The target is aspartate kinase from Lachnospiraceae.

Target sequence: MTGVAADKNTARISVIGVEDKPGIAFRIFDTLAGNNINVDIILQSVGREGTKDISFTVASDDLENAIRILEENKKRLTIQDITWNEKVAKLSIVGAGMMSNPGVAAKMFDSLYNSRVNINMISTSEIRITVLVAEDDIEQAMIAVHDGFALAD

Starting nanobody, numbered sequentially along the chain: EVQLVESGGGLVQAGGSLRLSCAASGFTGRPLADYWYRQAPGKEREWVAAILRSGSTYYADSVKGRFTISRDNSKNTVYLQMNSLKPEDTAVYYCNVGATLRGGEGRRYWGQGTQVTVSS

In silico complex, binder last:
């Protein structure tokens, strides 16, 4: 575990009730990419009655345009509703061997729980675990994780 | 609770004007993009005009040059000025407001609609 990083320049978007068919996620993200909007931290969840919900993050400066593009393409993309949150921040821990050290994610979550920081979204890779927290909690969250992993300054 | 109150619809002769209003309340932040939509009998609801938080405006081709969307942030009210009205503009007009709630969560809300009827 090498370090802790925060990014306050981010926002969450959720598209609700899209048809649960192959290729729908691709069409949504292709539409955003065609409009020069980068996304990350993509999660899908089971929706109601043969639909799914897709959540992702964009840079704060892209939020307004991303929502507009999704709204203008809502019918074609089979989106029933769009929600977002402008007051979130990413908190990441970075380190080689994340996948080879089971319990790193649990330790991160335990540290945040003990500091009463709620987690909105989670993304993991071999070298990074990223969570989405309320923007107002980001400094507290950074301290909690830094202390929980006993990181040197 | 977010509430939207639309007004300004009515009956007007072709070539006339109407101004629609949509007053929004019950939220804590500036709106993120507000829209007017319309739905004619037997047709699907269609987008008409948008105003972004930045103030940028966008219009469907069928209304460009005749309709103007605007917003008064102090009253949380979005307007649609409709000039040179045509019978084809007859529809129920809906506002659609992106409002932010407590905790930063944003979503879109629909008004109940106001009828606009343009007679020949």
């Amino acid at each position: 575990m090498t370090g802790v990083a925060a990014d306050k320049n981010t926002a969450r978007i959720s598209v609700i009730g899209v048809e649960d068919k192959p290729g729908i996620a691709f069409r949504i993200f292709d539409t955003l990419a065609g409009n020069n909007i980068n996304v990350d931290i993509i999660l899908q969840s089971v929706g109601r009655e043969g639909t799914k919900d897709i959540s992702f993050t964009v840079a704060s400066d892209d939020l307004e345009n991303a929502i507009r593009i999704l709204e203008e393409n809502k019918k074609r993309l089979t989106i029933q509703d769009i929600t977002w949150n402008e007051k979130v921040a990413k908190l990441s821990i970075v380190g080689a061997g994340m996948m080879s050290n089971p319990g790193v994610a649990a330790k991160m979550f335990d540290s945040l729980y003990n500091s009463r920081v709620n987690i909105n979204m989670i993304s993991t890779s071999e070298i990074r675990i990223t969570v989405l927290v309320a923007e107002d909690d980001i400094e507290q969250a950074m301290i909690a994780v830094h202390d929980g992993f006993a990181l040197a300054d | 609770e977010v509430q939207l109150v639309e007004s300004g619809g009515g009956l007007v002769q072709a070539g006339g004007s109407l101004r629609l209003s949509c007053a929004a309340s019950g939220f804590t932040g500036r709106p993120l993009a507000d829209y007017w939509y319309r739905q004619a009998p037997g047709k699907e609801r269609e987008w008409v005009a948008a105003i972004l938080r930045s103030g940028s405006t966008y219009y469907a081709d069928s209304v460009k040059g005749r309709f103007t969307i605007s917003r008064d942030n102090s009253k949380n009210t979005v307007y649609l000025q409709m000039n040179s009205l045509k019978p084809e503009d007859t529809a129920v007009y809906y506002c659609n407001v992106g409002a932010t709630l407590r905790g930063g969560e944003g979503r879109r809300y629909w008004g109940q609609g106001t009828q606009v009827t343009v007679s020949s």

All structures and binding effects here are computed rather than measured, and they may be mistaken.

## Position 32

L to Q at position 32 is predicted to leave a weaker binder. In CDR1, L32 rests against target L63, E64, I67 and W84, a mostly hydrophobic patch. Glutamine gains a hydrogen bond to target E86 but keeps only the W84 packing, so a polar side chain probably covers this patch poorly.

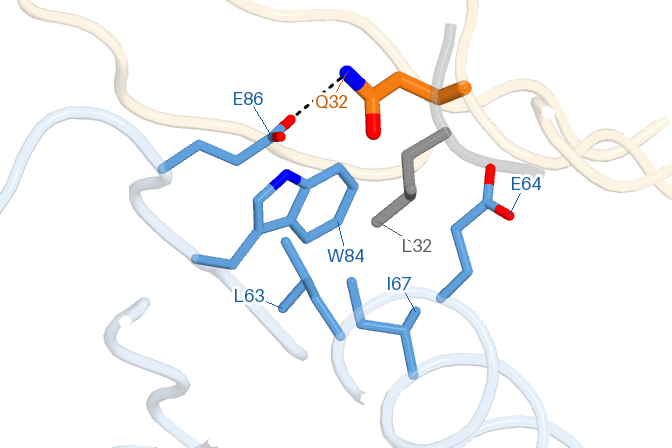
L to Q at position 32 near target L63, I67, W84 and E86, with the old side chain gray, the new one orange and target residues blue. In every panel, a dashed line is a polar contact in that particular model; a bond that most other predictions lack is treated as absent in the text.

## Position 105

After E to P at position 105, the binder is expected to lose affinity relative to the current lead. This CDR3 residue trades a salt bridge with target R12 and a hydrogen bond to N85 for packing on T83. Binder G103 and G104 also lose their backbone hydrogen bonds to the target, suggesting that the rigid proline distorts the loop.

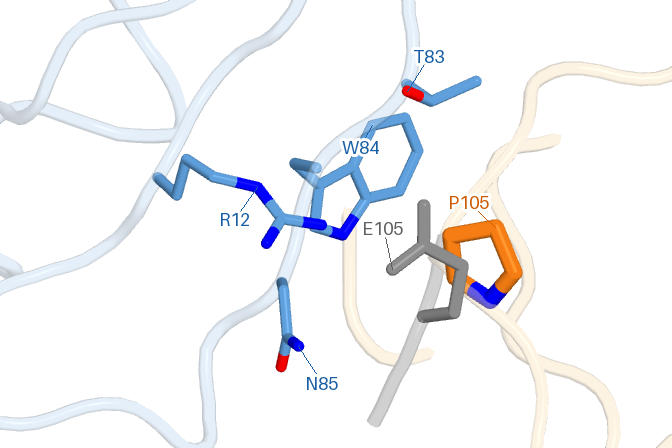
E to P at position 105, with target R12, T83 and N85.

## Position 53

The predicted affinity with R to A at position 53 trails that of the current lead. This CDR2 residue keeps its backbone hydrogen bond to target E64, but alanine cannot form the salt bridge with E86. That loss likely explains the drop, along with binder L32 slipping off target I67.

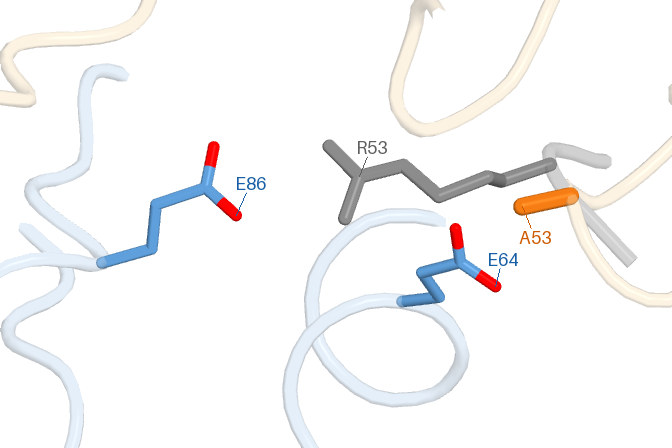
R to A at position 53, with target E64 and E86.

## Position 106

Taken alone, G to F at position 106 is predicted to bind far less tightly than the current lead. G106 in CDR3 pairs backbone to backbone with W84 on a target strand, and the variant has no reliable modelled pose. Such a close approach may leave no room for a ring.

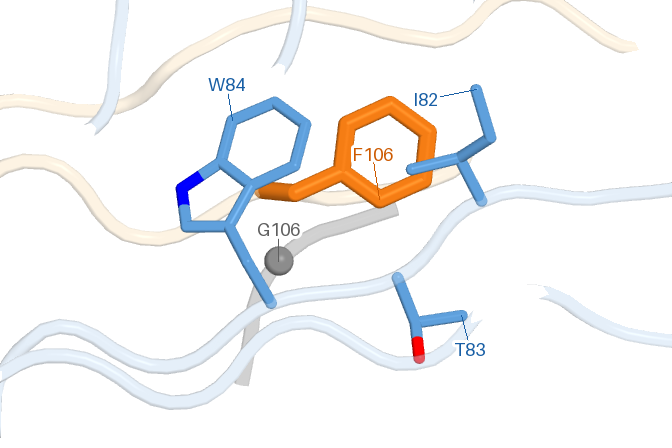
G to F at position 106, with target I82, T83 and W84.

## Positions 54, 58 and 105

With S to W at position 54, Y to V at position 58 and E to D at position 105, the binder's predicted hold loosens sharply. In the current lead, S54 hydrogen-bonds through its backbone to target E64, Y58 lies against R68, and E105 engages R12 and N85. The variant cannot be placed with confidence, and no one mutation can be singled out.

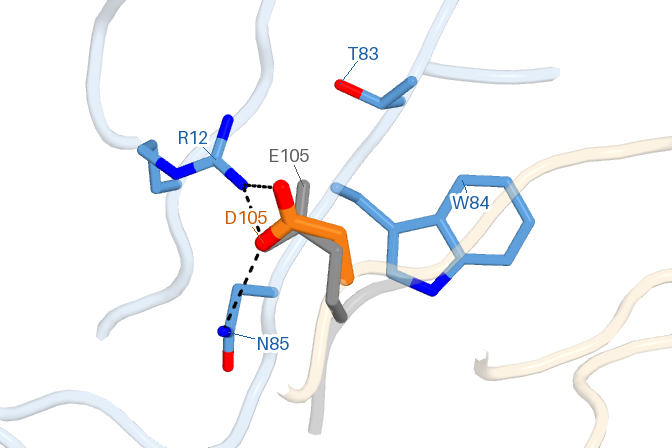
E to D at position 105, with target R12 and N85.

## Positions 99, 104 and 105

Modelled binding after A to V at position 99, G to D at position 104 and E to P at position 105 is worse than that of the current lead. Position 99 only grazes target W84 either way. D104 loses the backbone pairing with target E86, and P105 merely brushes R12 and W84. Proline is unfavorable alone, so the other two mutations need not be harmful.

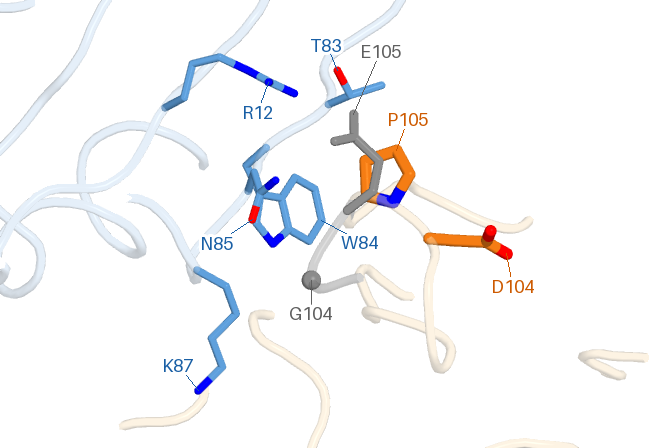
E to P at position 105 and G to D at position 104, with target R12, W84 and K87.

## Positions 35, 99 and 101

Together, Y to H at position 35, A to T at position 99 and L to F at position 101 give a stronger predicted binder. The mutated residues' contacts hardly change: H35 in CDR1 still rests on target E71, T99 grazes W84, and F101 makes no lasting contact.

Elsewhere, binder R30 gains a salt bridge with target E86, binder Y37 bonds to the backbone of target E71, and binder E44 packs against target K75, while G103 loses its bond to target N85. The binder may sit better overall, though no single mutation can take the credit. This variant becomes the current lead.

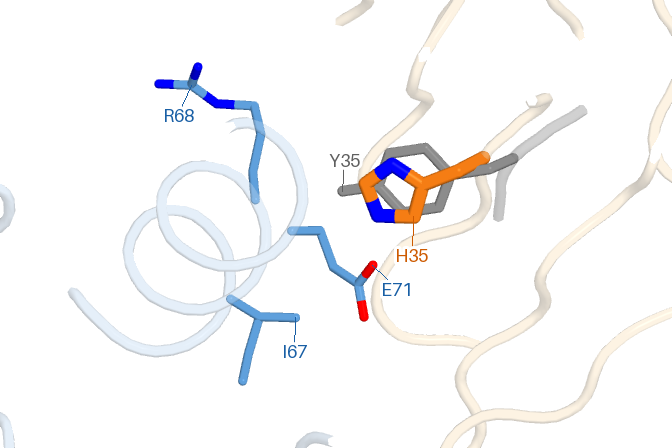
Y to H at position 35, with target I67, R68 and E71.

## Positions 52, 54 and 104

After L to V at position 52, S to G at position 54 and G to A at position 104, the binder shows a large predicted loss of affinity. In CDR2, the shorter V52 still touches target E64 but no longer reaches R68, and G54 loses its bond to E64. A104 swaps backbone pairing with target E86 for packing on K87. The thinner CDR2 contact with the target helix is a plausible cause, but is not tested separately.

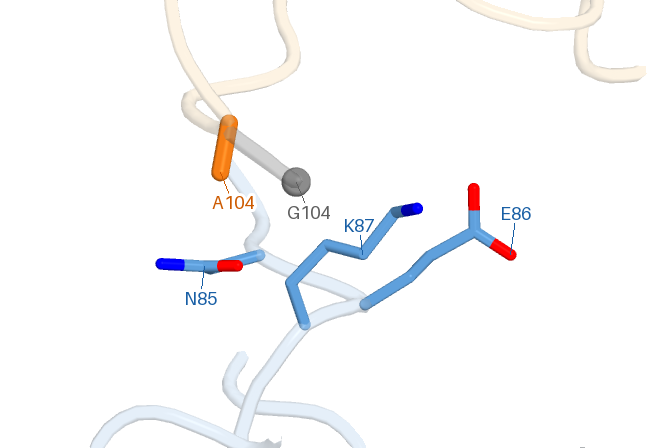
G to A at position 104, with target E86 and K87.

## Position 58

The computed affinity with Y to H at position 58 about equals that of the current lead, which keeps Y58. Histidine preserves the packing on target R68 and adds a hydrogen bond to it. Either flat ring seems to suit the arginine, and the extra bond brings no clear gain.

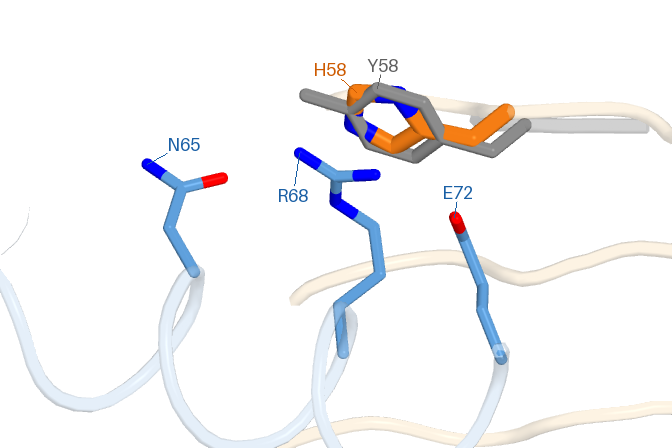
Y to H at position 58, with target N65, R68 and E72.

## Positions 104, 105 and 106

The variant with G to N at position 104, E to L at position 105 and G to L at position 106 is expected to bind far less tightly than the current lead. No dependable pose emerges. The original residues bond to target E86, R12, N85 and W84. Given the phenylalanine result, bulk at 106 is a likely contributor, though all three change at once.

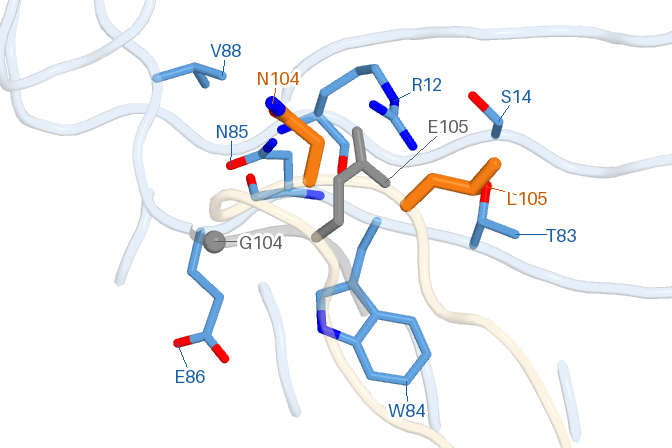
E to L at position 105 and G to N at position 104, laid onto the earlier design's pose near target R12, N85 and E86.

## Position 52

With L to F at position 52, the binder's predicted hold stays about the same, and L52 is kept. Both side chains lie across target E64 and R68. The site appears to accept a larger hydrophobic group without rewarding it.

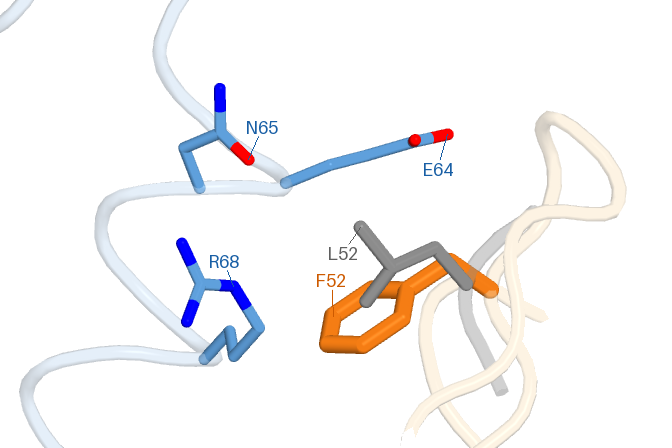
L to F at position 52, with target E64 and R68.

## Positions 53, 107 and 108

Predicted binding after R to S at position 53, R to E at position 107 and R to D at position 108 is far worse than that of the current lead, with no trustworthy pose. R53 and R108 form salt bridges with target E86 and E71, while R107 only skims the strand from I82 to W84. So large a charge shift may be too much for this acidic surface, but only the loss of R53 has separate evidence against it.

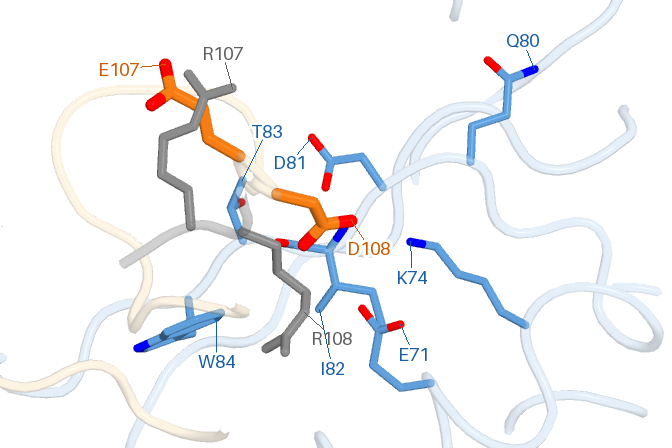
R to D at position 108 and R to E at position 107, laid onto the earlier design's pose near target E71, K74 and D81.

## Position 104

G to L at position 104 leaves a binder predicted to be about as good, and G104 stays. Leucine gives up the backbone pairing with target E86 and leans on K87, while binder E105 picks up target T83. These gains may offset bonds lost by binder R30 and T100. Glycine thus looks dispensable here, which points toward the CDR2 mutations in the earlier variant carrying A104.

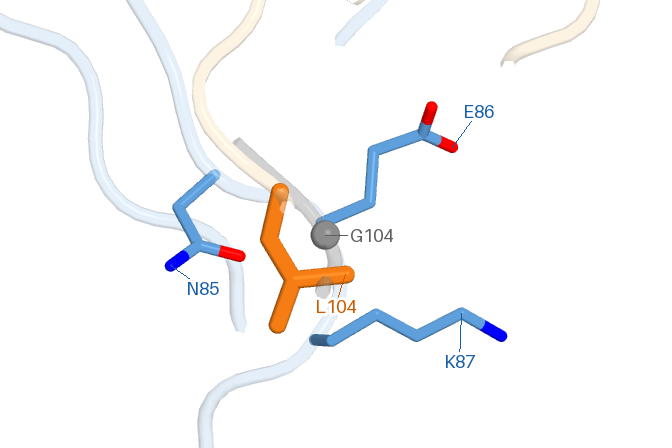
G to L at position 104, with target E86 and K87.

## Position 106

After G to Y at position 106, predicted affinity falls far below that of the current lead. As with phenylalanine, no convincing pose is found. A large side chain probably keeps the binder's backbone from pairing with target W84.

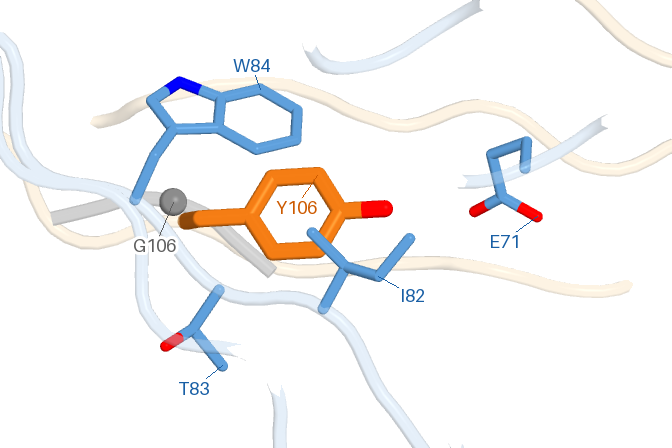
G to Y at position 106, with target T83 and W84.

## Position 105

The predicted affinity conferred by E to Y at position 105 exceeds that of the current lead. Tyrosine gives up the bonds to target R12 and N85 and packs on T83. Binder Y37 also gains packing on target E71, and binder S54 another hydrogen bond to target E64.

Proline also reaches T83 yet fares worse, so the advantage may lie in covering the strand with a broad ring without constraining the backbone. Y105 joins the current lead.

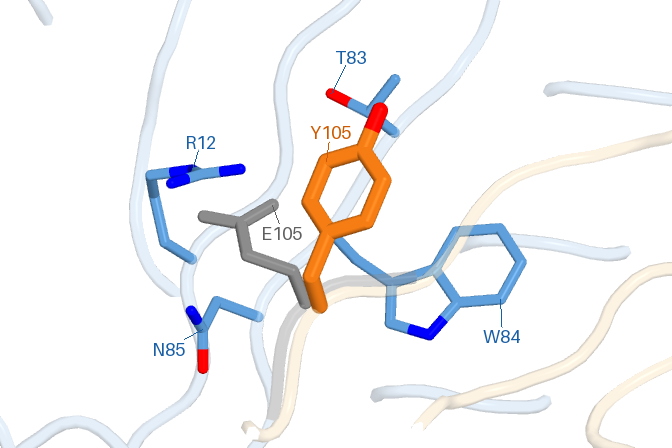
E to Y at position 105, with target R12, T83 and N85.

## Position 58

Taken alone, Y to R at position 58 is predicted to bind less tightly than the current lead. Arginine still packs on target R68 but brings two positive charges together, and binder A50 loses its contact with R68. Repulsion is the likely cost, one that tyrosine and a largely neutral histidine avoid.

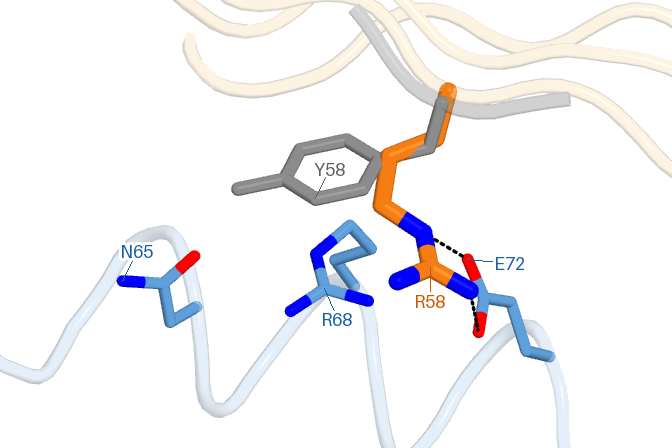
Y to R at position 58, with target R68 and E72.

## Position 50

With A to L at position 50, the binder's hold is expected to loosen. Both residues touch target R68 from CDR2, but with leucine the framework residues Y37, E44 and W47 lose contacts with target E71, K75 and E72, respectively. The added bulk may prop the framework away from the helix.

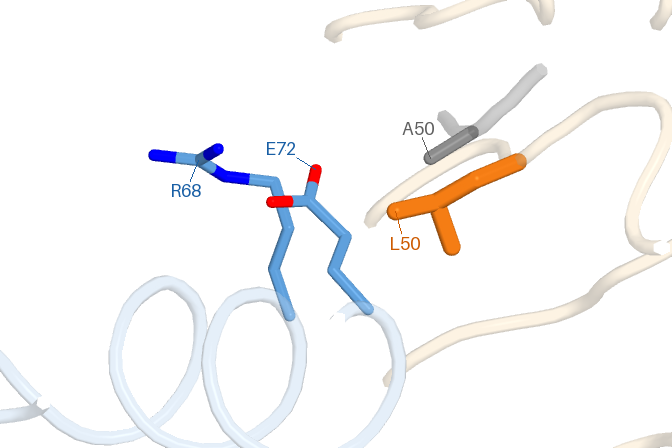
A to L at position 50, with target R68 and E72.

## Position 108

Computed binding after R to E at position 108 is better than that of the current lead, and the mutation is kept. R108 in CDR3 packs on target E71, I82 and W84 and forms a salt bridge with E71. Glutamate instead pairs with target K74 and hydrogen-bonds to the backbone of I82. These bonds may outweigh its nearness to the acidic E71 and D81 and a few contacts lost elsewhere, though the contacts alone do not make a gain obvious.

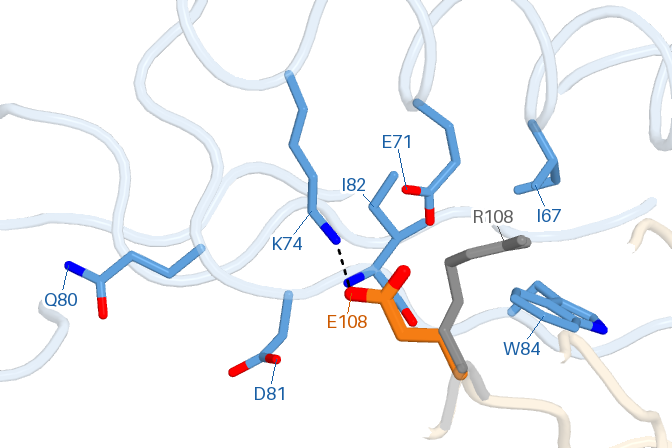
R to E at position 108, with target E71, K74, D81 and I82.

## The resulting design

The best design overall carries H35, T99, F101, Y105 and E108. It is predicted to bind far better than the starting nanobody, with a confidently modelled interface.

Final sequence: EVQLVESGGGLVQAGGSLRLSCAASGFTGRPLADHWYRQAPGKEREWVAAILRSGSTYYADSVKGRFTISRDNSKNTVYLQMNSLKPEDTAVYYCNVGTTFRGGYGREYWGQGTQVTVSS

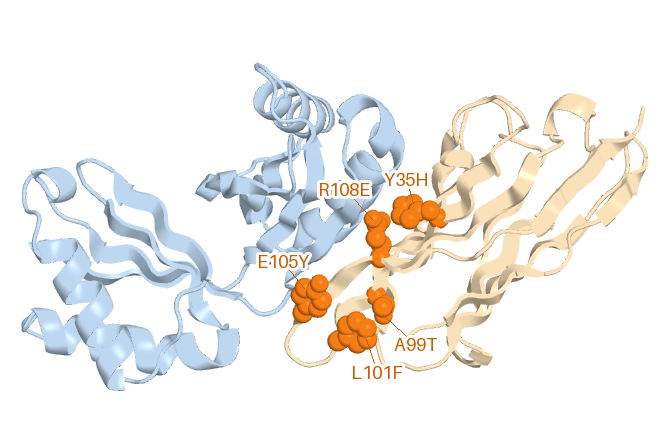
The final complex, with the target pale blue, the binder pale orange and side chains that differ from the start as orange spheres.

## What the target favors

Along the target helix, the predictions favor a hydrophobic residue at binder position 32 to cover target L63 and I67 and the adjacent W84. Around target R68, they favor small alanine at binder position 50, leucine or phenylalanine at 52, and tyrosine or histidine at 58. Binder H35, Y37, E44 and W47 extend the contact over target E71, E72 and K75, while S54 bonds to target E64.

Along the target strand, they favor glycine at binder position 106 for backbone pairing with W84, tyrosine at 105 over T83, and glutamate at 108 to reach K74 and I82. Arginine at binder position 53 serves target E86, and position 104 tolerates leucine.

The predictions disfavor bulk at 106 or 50, proline at 105, a polar glutamine at 32, a positive charge at 58 and trimming R53 to alanine.